# Mutating a minibinder against H/ACA ribonucleoprotein complex subunit 2

The target is H/ACA ribonucleoprotein complex subunit 2 from Delphacidae.

Target sequence: MEDVTIKQEPMDAEEMNGANVSIRDLSYDAKLKFVNAIAKPMADKKMSKKLLKLLKKAKSHSSKDSVRHSLKDVQRRLLRKEKGIVVLAGNVSPIDLYTHFPILCEENNVPYCFVPTRDDLGQAMGFSHMGPVCVLIKPEADYQELYDECWEKLKLLPTPV

Starting minibinder: SREMAWRNFEMFVLGTLEMFKEGEISRKTAIHVVRLNVRMAKKAGADVERIERLKNRVLGEIQ

Backbone model:
């Protein structure tokens, strides 16, 4: 039986156990099983899709500064008081990922949240490997409307502290 | 892991010190961020003795 490519549907956790399946192919709910309980606030399915669409648009923008993704670089930019939206992966060790970033974001009035996995961030950025643990997305005219919508929705999320 | 928590702590506080020495952040901000990272690294389970040694060295350089 040849492998037939059918329209992509997310897989649930039960299918994951019985197959050689990449995390990036899992459903939103299945991905949550790999998320650390402290990864809060977590974007729901709809918000995750919107943020990942924003990230994809920002990454495809010609400016190399629209998306920053190393932990060191994101910290440096937050300390410089640069503005943007921070998106964190929820399936990384919570200690490594959020030891101080939520606090820095709150102090800098930068909206932030978690999406389920590094693979979500990597896929949105066009990476074939595991993606970054965090990204900083800057506003640009090409995607300003989507950016502003995300900004407003993220400002309404309850902060964990 | 304890070692990963330590390596991240080291990266962040040395990066903060570098920014201070380059004039990118104030002394007050540098001290605040170093102390924040100390608190978070202890919560993450990194080796307390190593944390305290690096903290004291870095704060001494910031004054």
């Amino acid at each position: 039986m040849e492998d037939v490519t059918i329209k992509q549907e997310p897989m649930d956790a039960e299918e994951m156990n019985g197959a050689n399946v990449s995390i990036r192919d899992l459903s939103y709910d299945a991905k949550l099983k790999f998320v650390n309980a402290i990864a809060k606030p977590m974007a729901d399915k709809k918000m995750s899709k919107k943020l990942l669409k924003l990230l994809k648009k920002a990454k495809s923008h010609s400016s190399k500064d629209s998306v920053r993704h190393s932990l060191k670089d994101v910290q440096r930019r937050l300390l410089r008081k640069e503005k943007g939206i921070v998106v964190l992966a929820g399936n990384v060790s919570p200690i490594d990922l959020y030891t101080h970033f939520p606090i820095l974001c709150e102090e800098n009035n930068v909206p932030y949240c978690f999406v389920p996995t590094r693979d979500d961030l990597g896929q949105a950025m066009g990476f074939s490997h595991m993606g970054p643990v965090c990204v900083l997305i800057k506003p640009e005219a090409d995607y300003q409307e989507l950016y502003d919508e995300c900004w407003e929705k993220l400002k309404l999320l309850p902060t964990p502290v | 892991s304890r070692e990963m928590a330590w390596r991240n702590f080291e990266m962040f506080v040395l990066g903060t010190l570098e920014m201070f020495k380059e004039g990118e952040i104030s002394r007050k901000t540098a001290i605040h961020v170093v102390r924040l990272n100390v608190r978070m690294a202890k919560k993450a389970g990194a080796d307390v003795e190593r944390i305290e040694r690096l903290k004291n060295r870095v704060l001494g350089e910031i004054q």

All structures and binding outcomes here are computed predictions, not measurements.

1. The binder mutant F12Y+M40Q ranks lower than the starting design. In that design, F12 on helix 1 rests against the target's L71, Q75, H100 and F101, while M40 on helix 2 lies against the target's T99, H100 and I103. Both mutations bring polar groups to largely nonpolar contacts, which may be costly, but the mutant has no reliable pose to confirm this. The starting design remains the current lead.

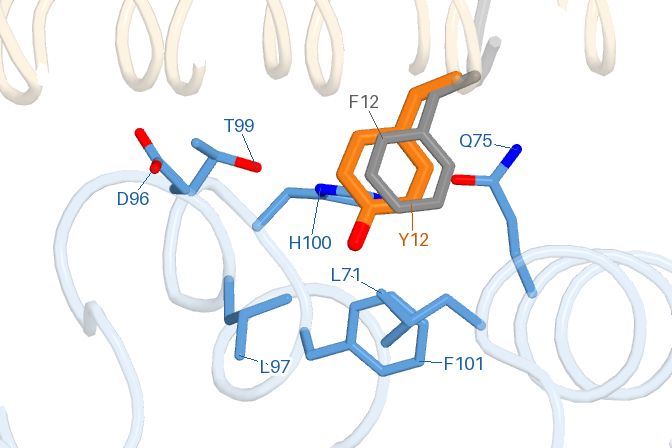
Binder F12Y near target L71, Q75, H100 and F101, with the old side chain gray, the new one orange and target residues blue. These views use one predicted model apiece and draw its polar contacts as dashes; some don't hold up in repeat predictions, and the text doesn't count them.

2. With W6Y+F12L+G15D, predicted affinity increases greatly. The smaller L12 keeps the target's L71 and Q75, including a backbone hydrogen bond to Q75, and trades H100 and F101 for K72. The binder's G15 had no stable contact, whereas D15 lies against the target's K72 and forms a salt bridge with R76. Binder position 6 makes no lasting contact before or after, and M11 leaves the target's L71. An acid beside two basic residues is a plausible gain, though no mutation is tested alone. All three carry forward in the current lead.

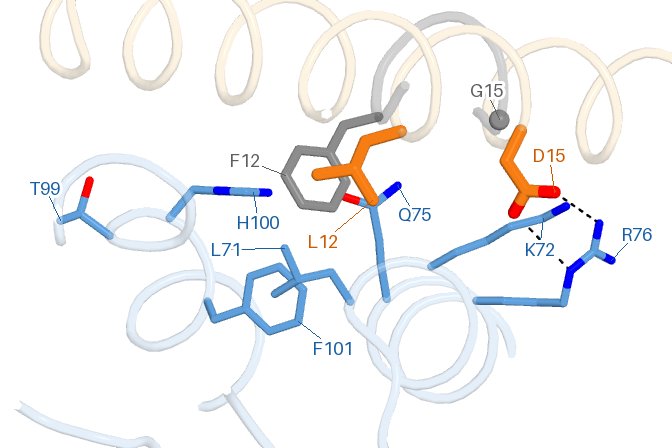
Binder F12L and G15D with target residues including L71, K72, Q75 and R76.

3. D15P+E22Q is a far poorer predicted binder than the current lead. Proline removes the acid that pairs with the target's R76 and, lacking a backbone NH, tends to disrupt a helix. The binder's E22 only grazes R76, but glutamine takes away another negative charge nearby. The mutant cannot be placed with confidence, so both explanations are inferences.

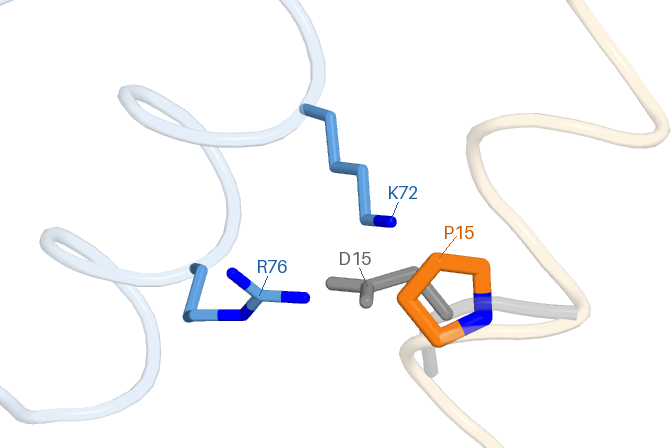
Binder D15P beside target K72 and R76.

4. M19R+R53K is predicted to be strongly deleterious. In the current lead, M19 on helix 1 lies across the target's R76 and L79, while R53 on helix 3 has no regular contact. Arginine at 19 would replace a nonpolar contact with a positive charge near the target's R76 and R80. That makes it the likelier culprit, although no dependable pose emerges.

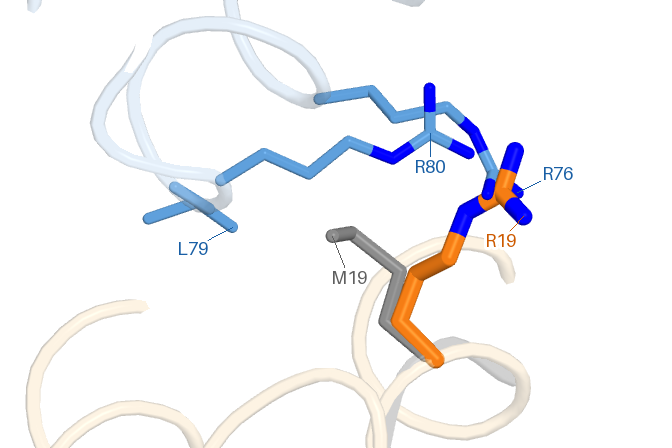
Binder M19R overlaid on the current lead's pose, near target R76, L79 and R80.

5. Predicted affinity decreases sharply for M11W+A44V. The binder's M11 leans on the target's K72, a contact the bulkier tryptophan does not keep. On helix 2, V44 touches the same target loop residues as alanine: P94, D96 and L97. Elsewhere, the binder's F9 gains contact with L97, and its K43 forms a salt bridge with D96. With gains offsetting the loss, the contacts do not explain so large a drop.

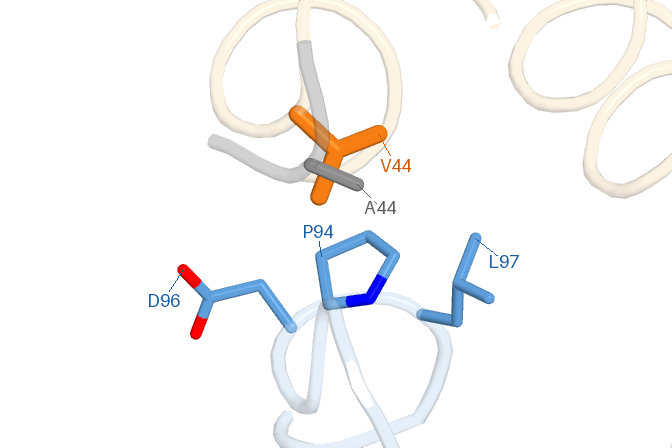
Binder A44V beside target P94, D96 and L97.

6. The mutant D15E+M19H+E24A ranks far below the current lead. All three binder positions face the target's R76. Glutamate keeps the charge of D15 but extends its reach, and histidine puts a polar ring where M19 meets the target's L79. Alanine removes the acid at 24, in the loop after helix 1, that bridges to the target's R76 and R80. The pose is uncertain, and the effects cannot be separated.

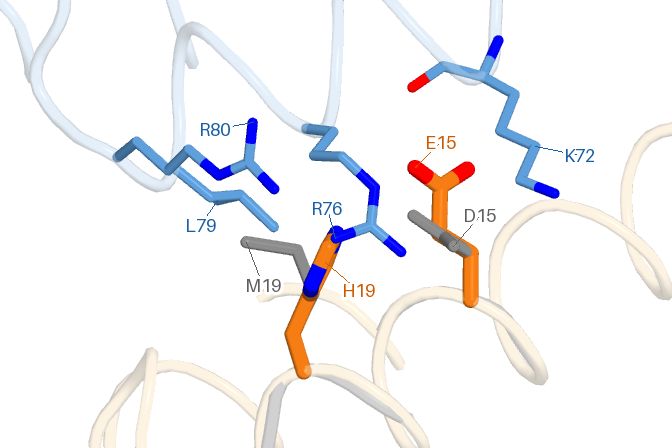
Binder M19H and D15E overlaid on the current lead's pose, near target K72, R76, L79 and R80.

7. N8G+E22M brings a large decrease in predicted affinity. The binder's N8 sits against the target's L97, which glycine only brushes. M22 loses the faint contact that E22 had with the target's R76, and the binder's E24 also loses its salt bridge to that arginine. Glycine may loosen helix 1 as well, adding to the cost of weaker charge pairing.

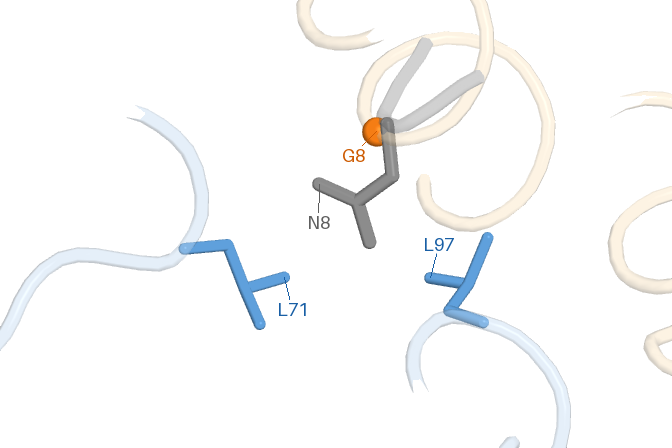
Binder N8G near target L71 and L97.

8. Next, E18L+L36I is predicted to be highly deleterious. In the current lead, E18 forms a salt bridge with the target's R76, which leucine cannot do. On helix 2, L36 touches the target's I103. Isoleucine is equally hydrophobic, but it branches closer to the backbone and may fit differently. No trustworthy pose is available to show which change matters more.

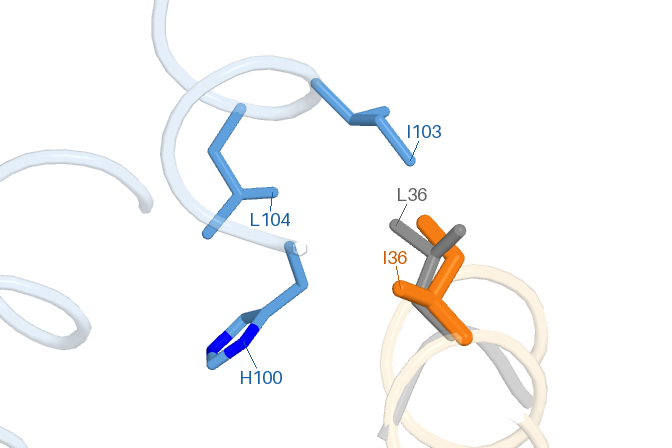
Binder L36I near target H100, I103 and L104.

9. M11Y+K43Y makes a much poorer predicted binder. The binder's M11 contacts the target's K72, and its K43 lies against the acidic D96. Two flexible chains become rigid rings, and a positive charge near D96 disappears. The complex is not modelled with confidence. As with tryptophan, an aromatic residue at 11 accompanies a large loss, but each time with a second mutation.

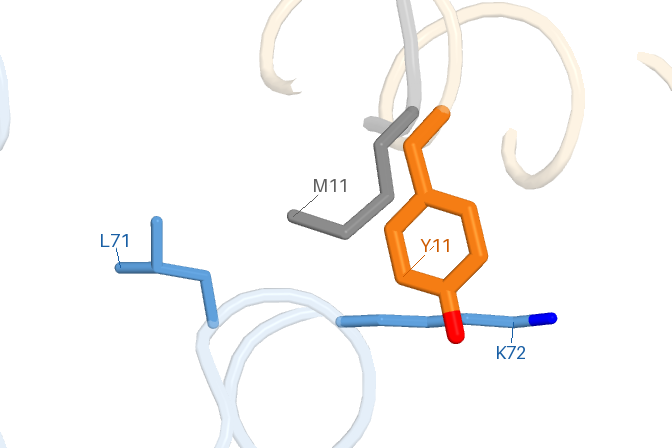
Binder M11Y near target L71 and K72.

10. For L12I+E24D+V33A, predicted affinity decreases steeply. These conservative-looking mutations all alter existing contacts. Isoleucine reshapes the side chain lying against the target's L71, K72 and Q75. Aspartate shortens the acid that reaches the target's R76 and R80, and alanine trims the helix 2 residue touching its L79. Shape and reach may matter as much as chemical class, though the mutant's placement is unresolved.

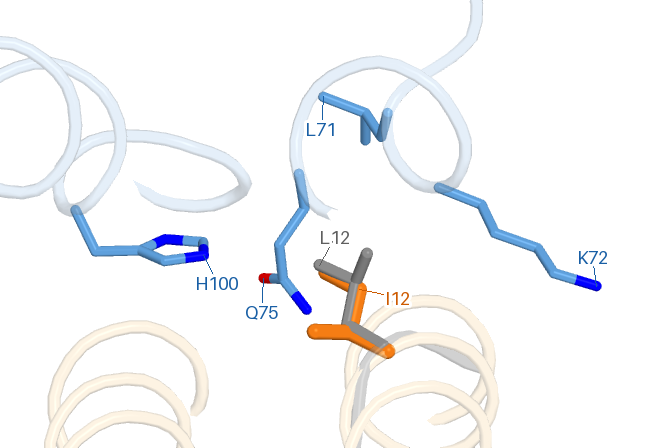
Binder L12I overlaid on the current lead's pose, near target L71, K72, Q75 and H100.

11. M19E+A44N ranks much lower than the current lead. Glutamate at 19 might pair with the target's R76, but it gives up methionine's hydrophobic contact with L79. Asparagine at 44 adds polar bulk against the target's P94, D96 and L97. No reliable pose results. Basic, polar and acidic replacements for M19 have now all appeared in poorer predicted binders, suggesting that its nonpolar character is useful.

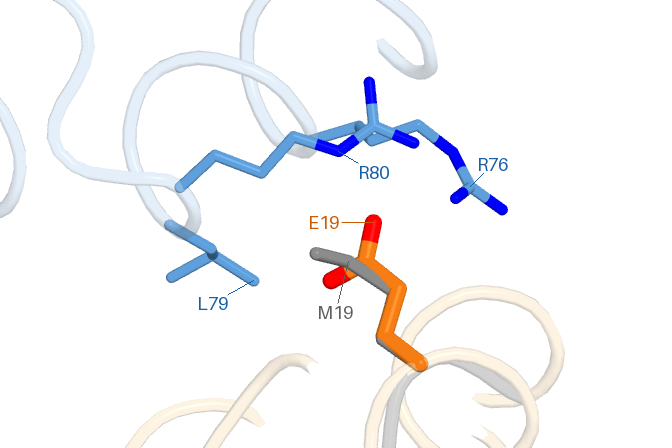
Binder M19E overlaid on the current lead's pose, near target R76, L79 and R80.

12. The combination L12F+H32F+A44K is predicted to be severely deleterious. It restores the large ring at 12, where leucine meets the target's L71, K72 and Q75. Phenylalanine at 32 cannot supply histidine's hydrogen bond to the target's E107, and lysine at 44 could crowd the target's P94–L97 loop despite the nearby acid D96. With the pose in doubt, this says little about the reversion at 12 by itself.

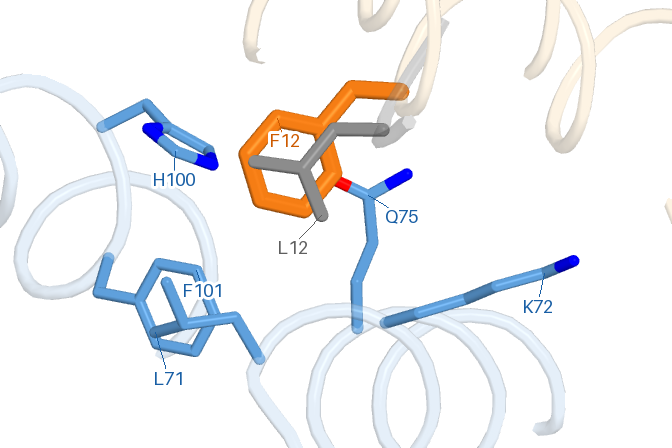
Binder L12F among target L71, K72, Q75, H100 and F101.

13. E18K+N37D+M40H is also a far poorer predicted binder. Lysine reverses the charge that pairs with the target's R76. On helix 2, the binder's N37 hydrogen-bonds to the target's Q75 and H100, and aspartate lacks its amide donor. Histidine replaces the flexible M40 against the target's H100. Repulsion and mismatched polar groups are reasonable suspects, but there is no credible pose to check.

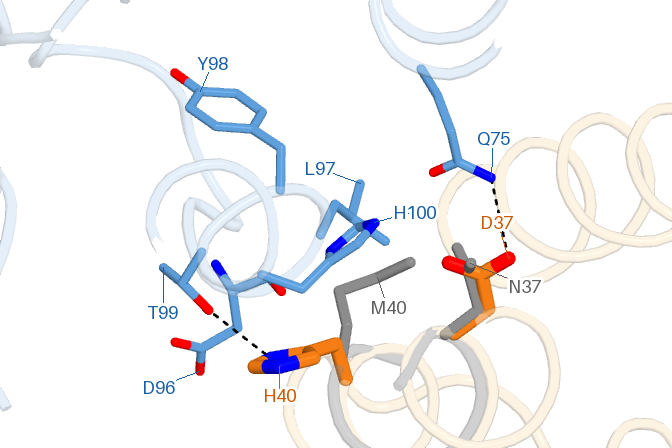
Binder M40H and N37D with target residues including Q75, T99 and H100.

14. Predicted affinity decreases greatly with A5K+N8S+L12A, all on helix 1. Lysine adds a long, charged chain where A5 skims the target's L97, and serine shortens N8, which rests on that same leucine. Alanine removes most of the side chain that meets the target's L71, K72 and Q75. Lost hydrophobic packing could account for the result, although the binding arrangement is unclear.

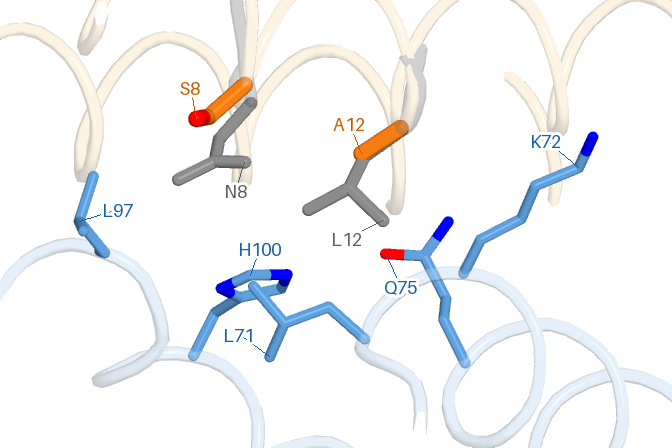
Binder L12A and N8S overlaid on the current lead's pose, near target L71, K72, Q75, L97 and H100.

15. T29Y+N37Q, on helix 2, is predicted to be beneficial. T29 hardly reaches the target's L79, whereas tyrosine lies against both L79 and K81. Q37 keeps the hydrogen bond to the target's Q75 and still touches H100, though it no longer hydrogen-bonds to it. Elsewhere, the binder's A5 gains the target's P94, D15 packs against R76, and E22 forms a salt bridge with R76. Broader coverage may explain the gain, but neither mutation is isolated. Both join the current lead.

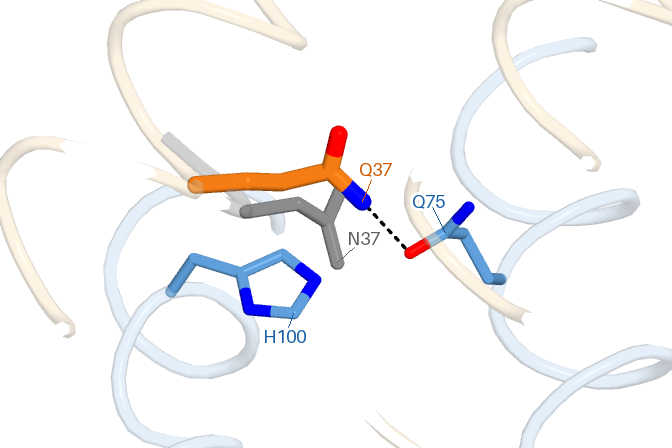
Binder N37Q beside target Q75 and H100.

16. N8D+E24A ranks lower than the updated current lead. The binder's N8 now contacts the target's L71 and Y98, while D8 touches L97 instead. A24 loses the salt bridges to the target's R76 and R80, retaining only a faint contact with R80. The binder's M19 gains the target's R80 and A44 gains P94, but L36 loses L104 and M40 loses I103. The missing salt bridges and thinner helix 2 packing plausibly outweigh the gains.

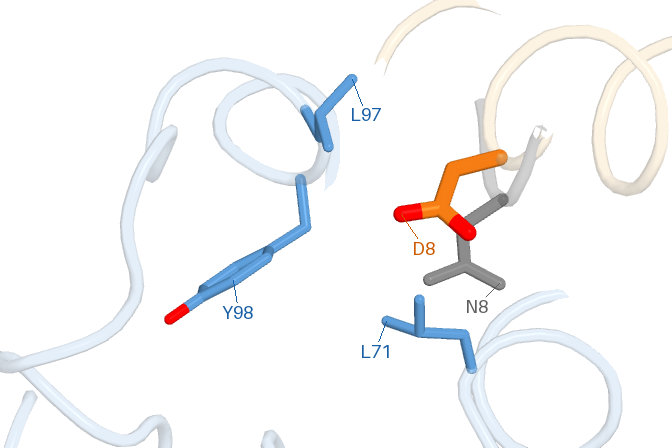
Binder N8D near target L71, L97 and Y98.

17. F9A+Q37R is predicted to be strongly deleterious. Alanine removes the ring that lies on the target's L97. Arginine puts a longer, charged chain where Q37 meets the target's Q75 and H100. The pose is unreliable, but together with the aspartate mutant, this hints that binder position 37 is better suited to a neutral amide.

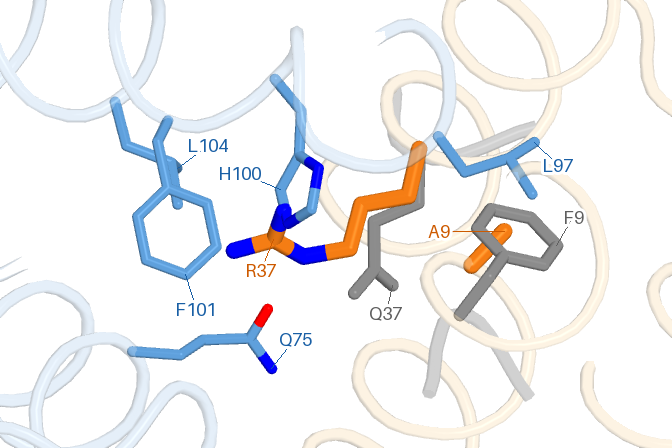
Binder Q37R and F9A overlaid on the current lead's pose, near target Q75, L97, H100, F101 and L104.

The best design overall is mutant 15, which carries W6Y+F12L+G15D+T29Y+N37Q. It is a far better predicted binder than the starting design, and its interface is modelled with confidence.

Final sequence: SREMAYRNFEMLVLDTLEMFKEGEISRKYAIHVVRLQVRMAKKAGADVERIERLKNRVLGEIQ

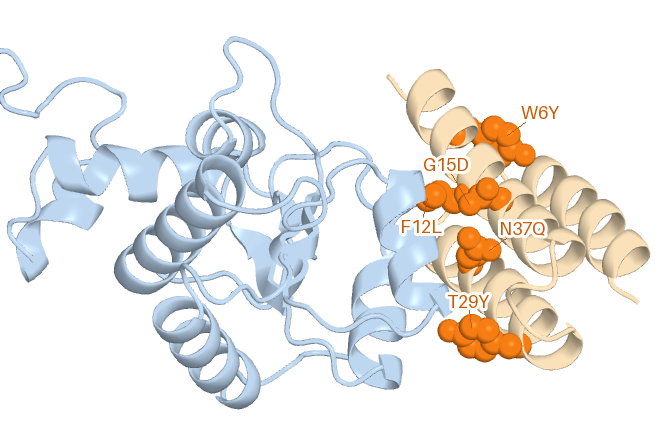
The final complex, with the target pale blue, the binder pale orange and side chains that differ from the start as orange spheres.

Because every mutant combines changes, preferences at individual positions remain inferences. The predictions favor a binder that meets the target's basic K72, R76 and R80 with acids, here D15, E22 and E24. They also favor nonpolar packing alongside those charges: binder L12 against target L71, Q75 and F101, and binder M19, I25, Y29 and V33 around target L79. The binder's L36 and M40 cover the target's H100 and I103, while its F9 rests on L97.

The favored polar partners are binder T16 and Q37 for the target's Q75, binder H32 for its E107, and binder N8 beside its L71 and Y98. The predictions argue against removing acids or adding positive charge near the target's R76, and against proline at 15 or glycine at 8 in the binder's first helix. They also disfavor polar replacements at binder positions 19 and 40, charge at 37, aromatic rings at 11 and anything larger than alanine at 44.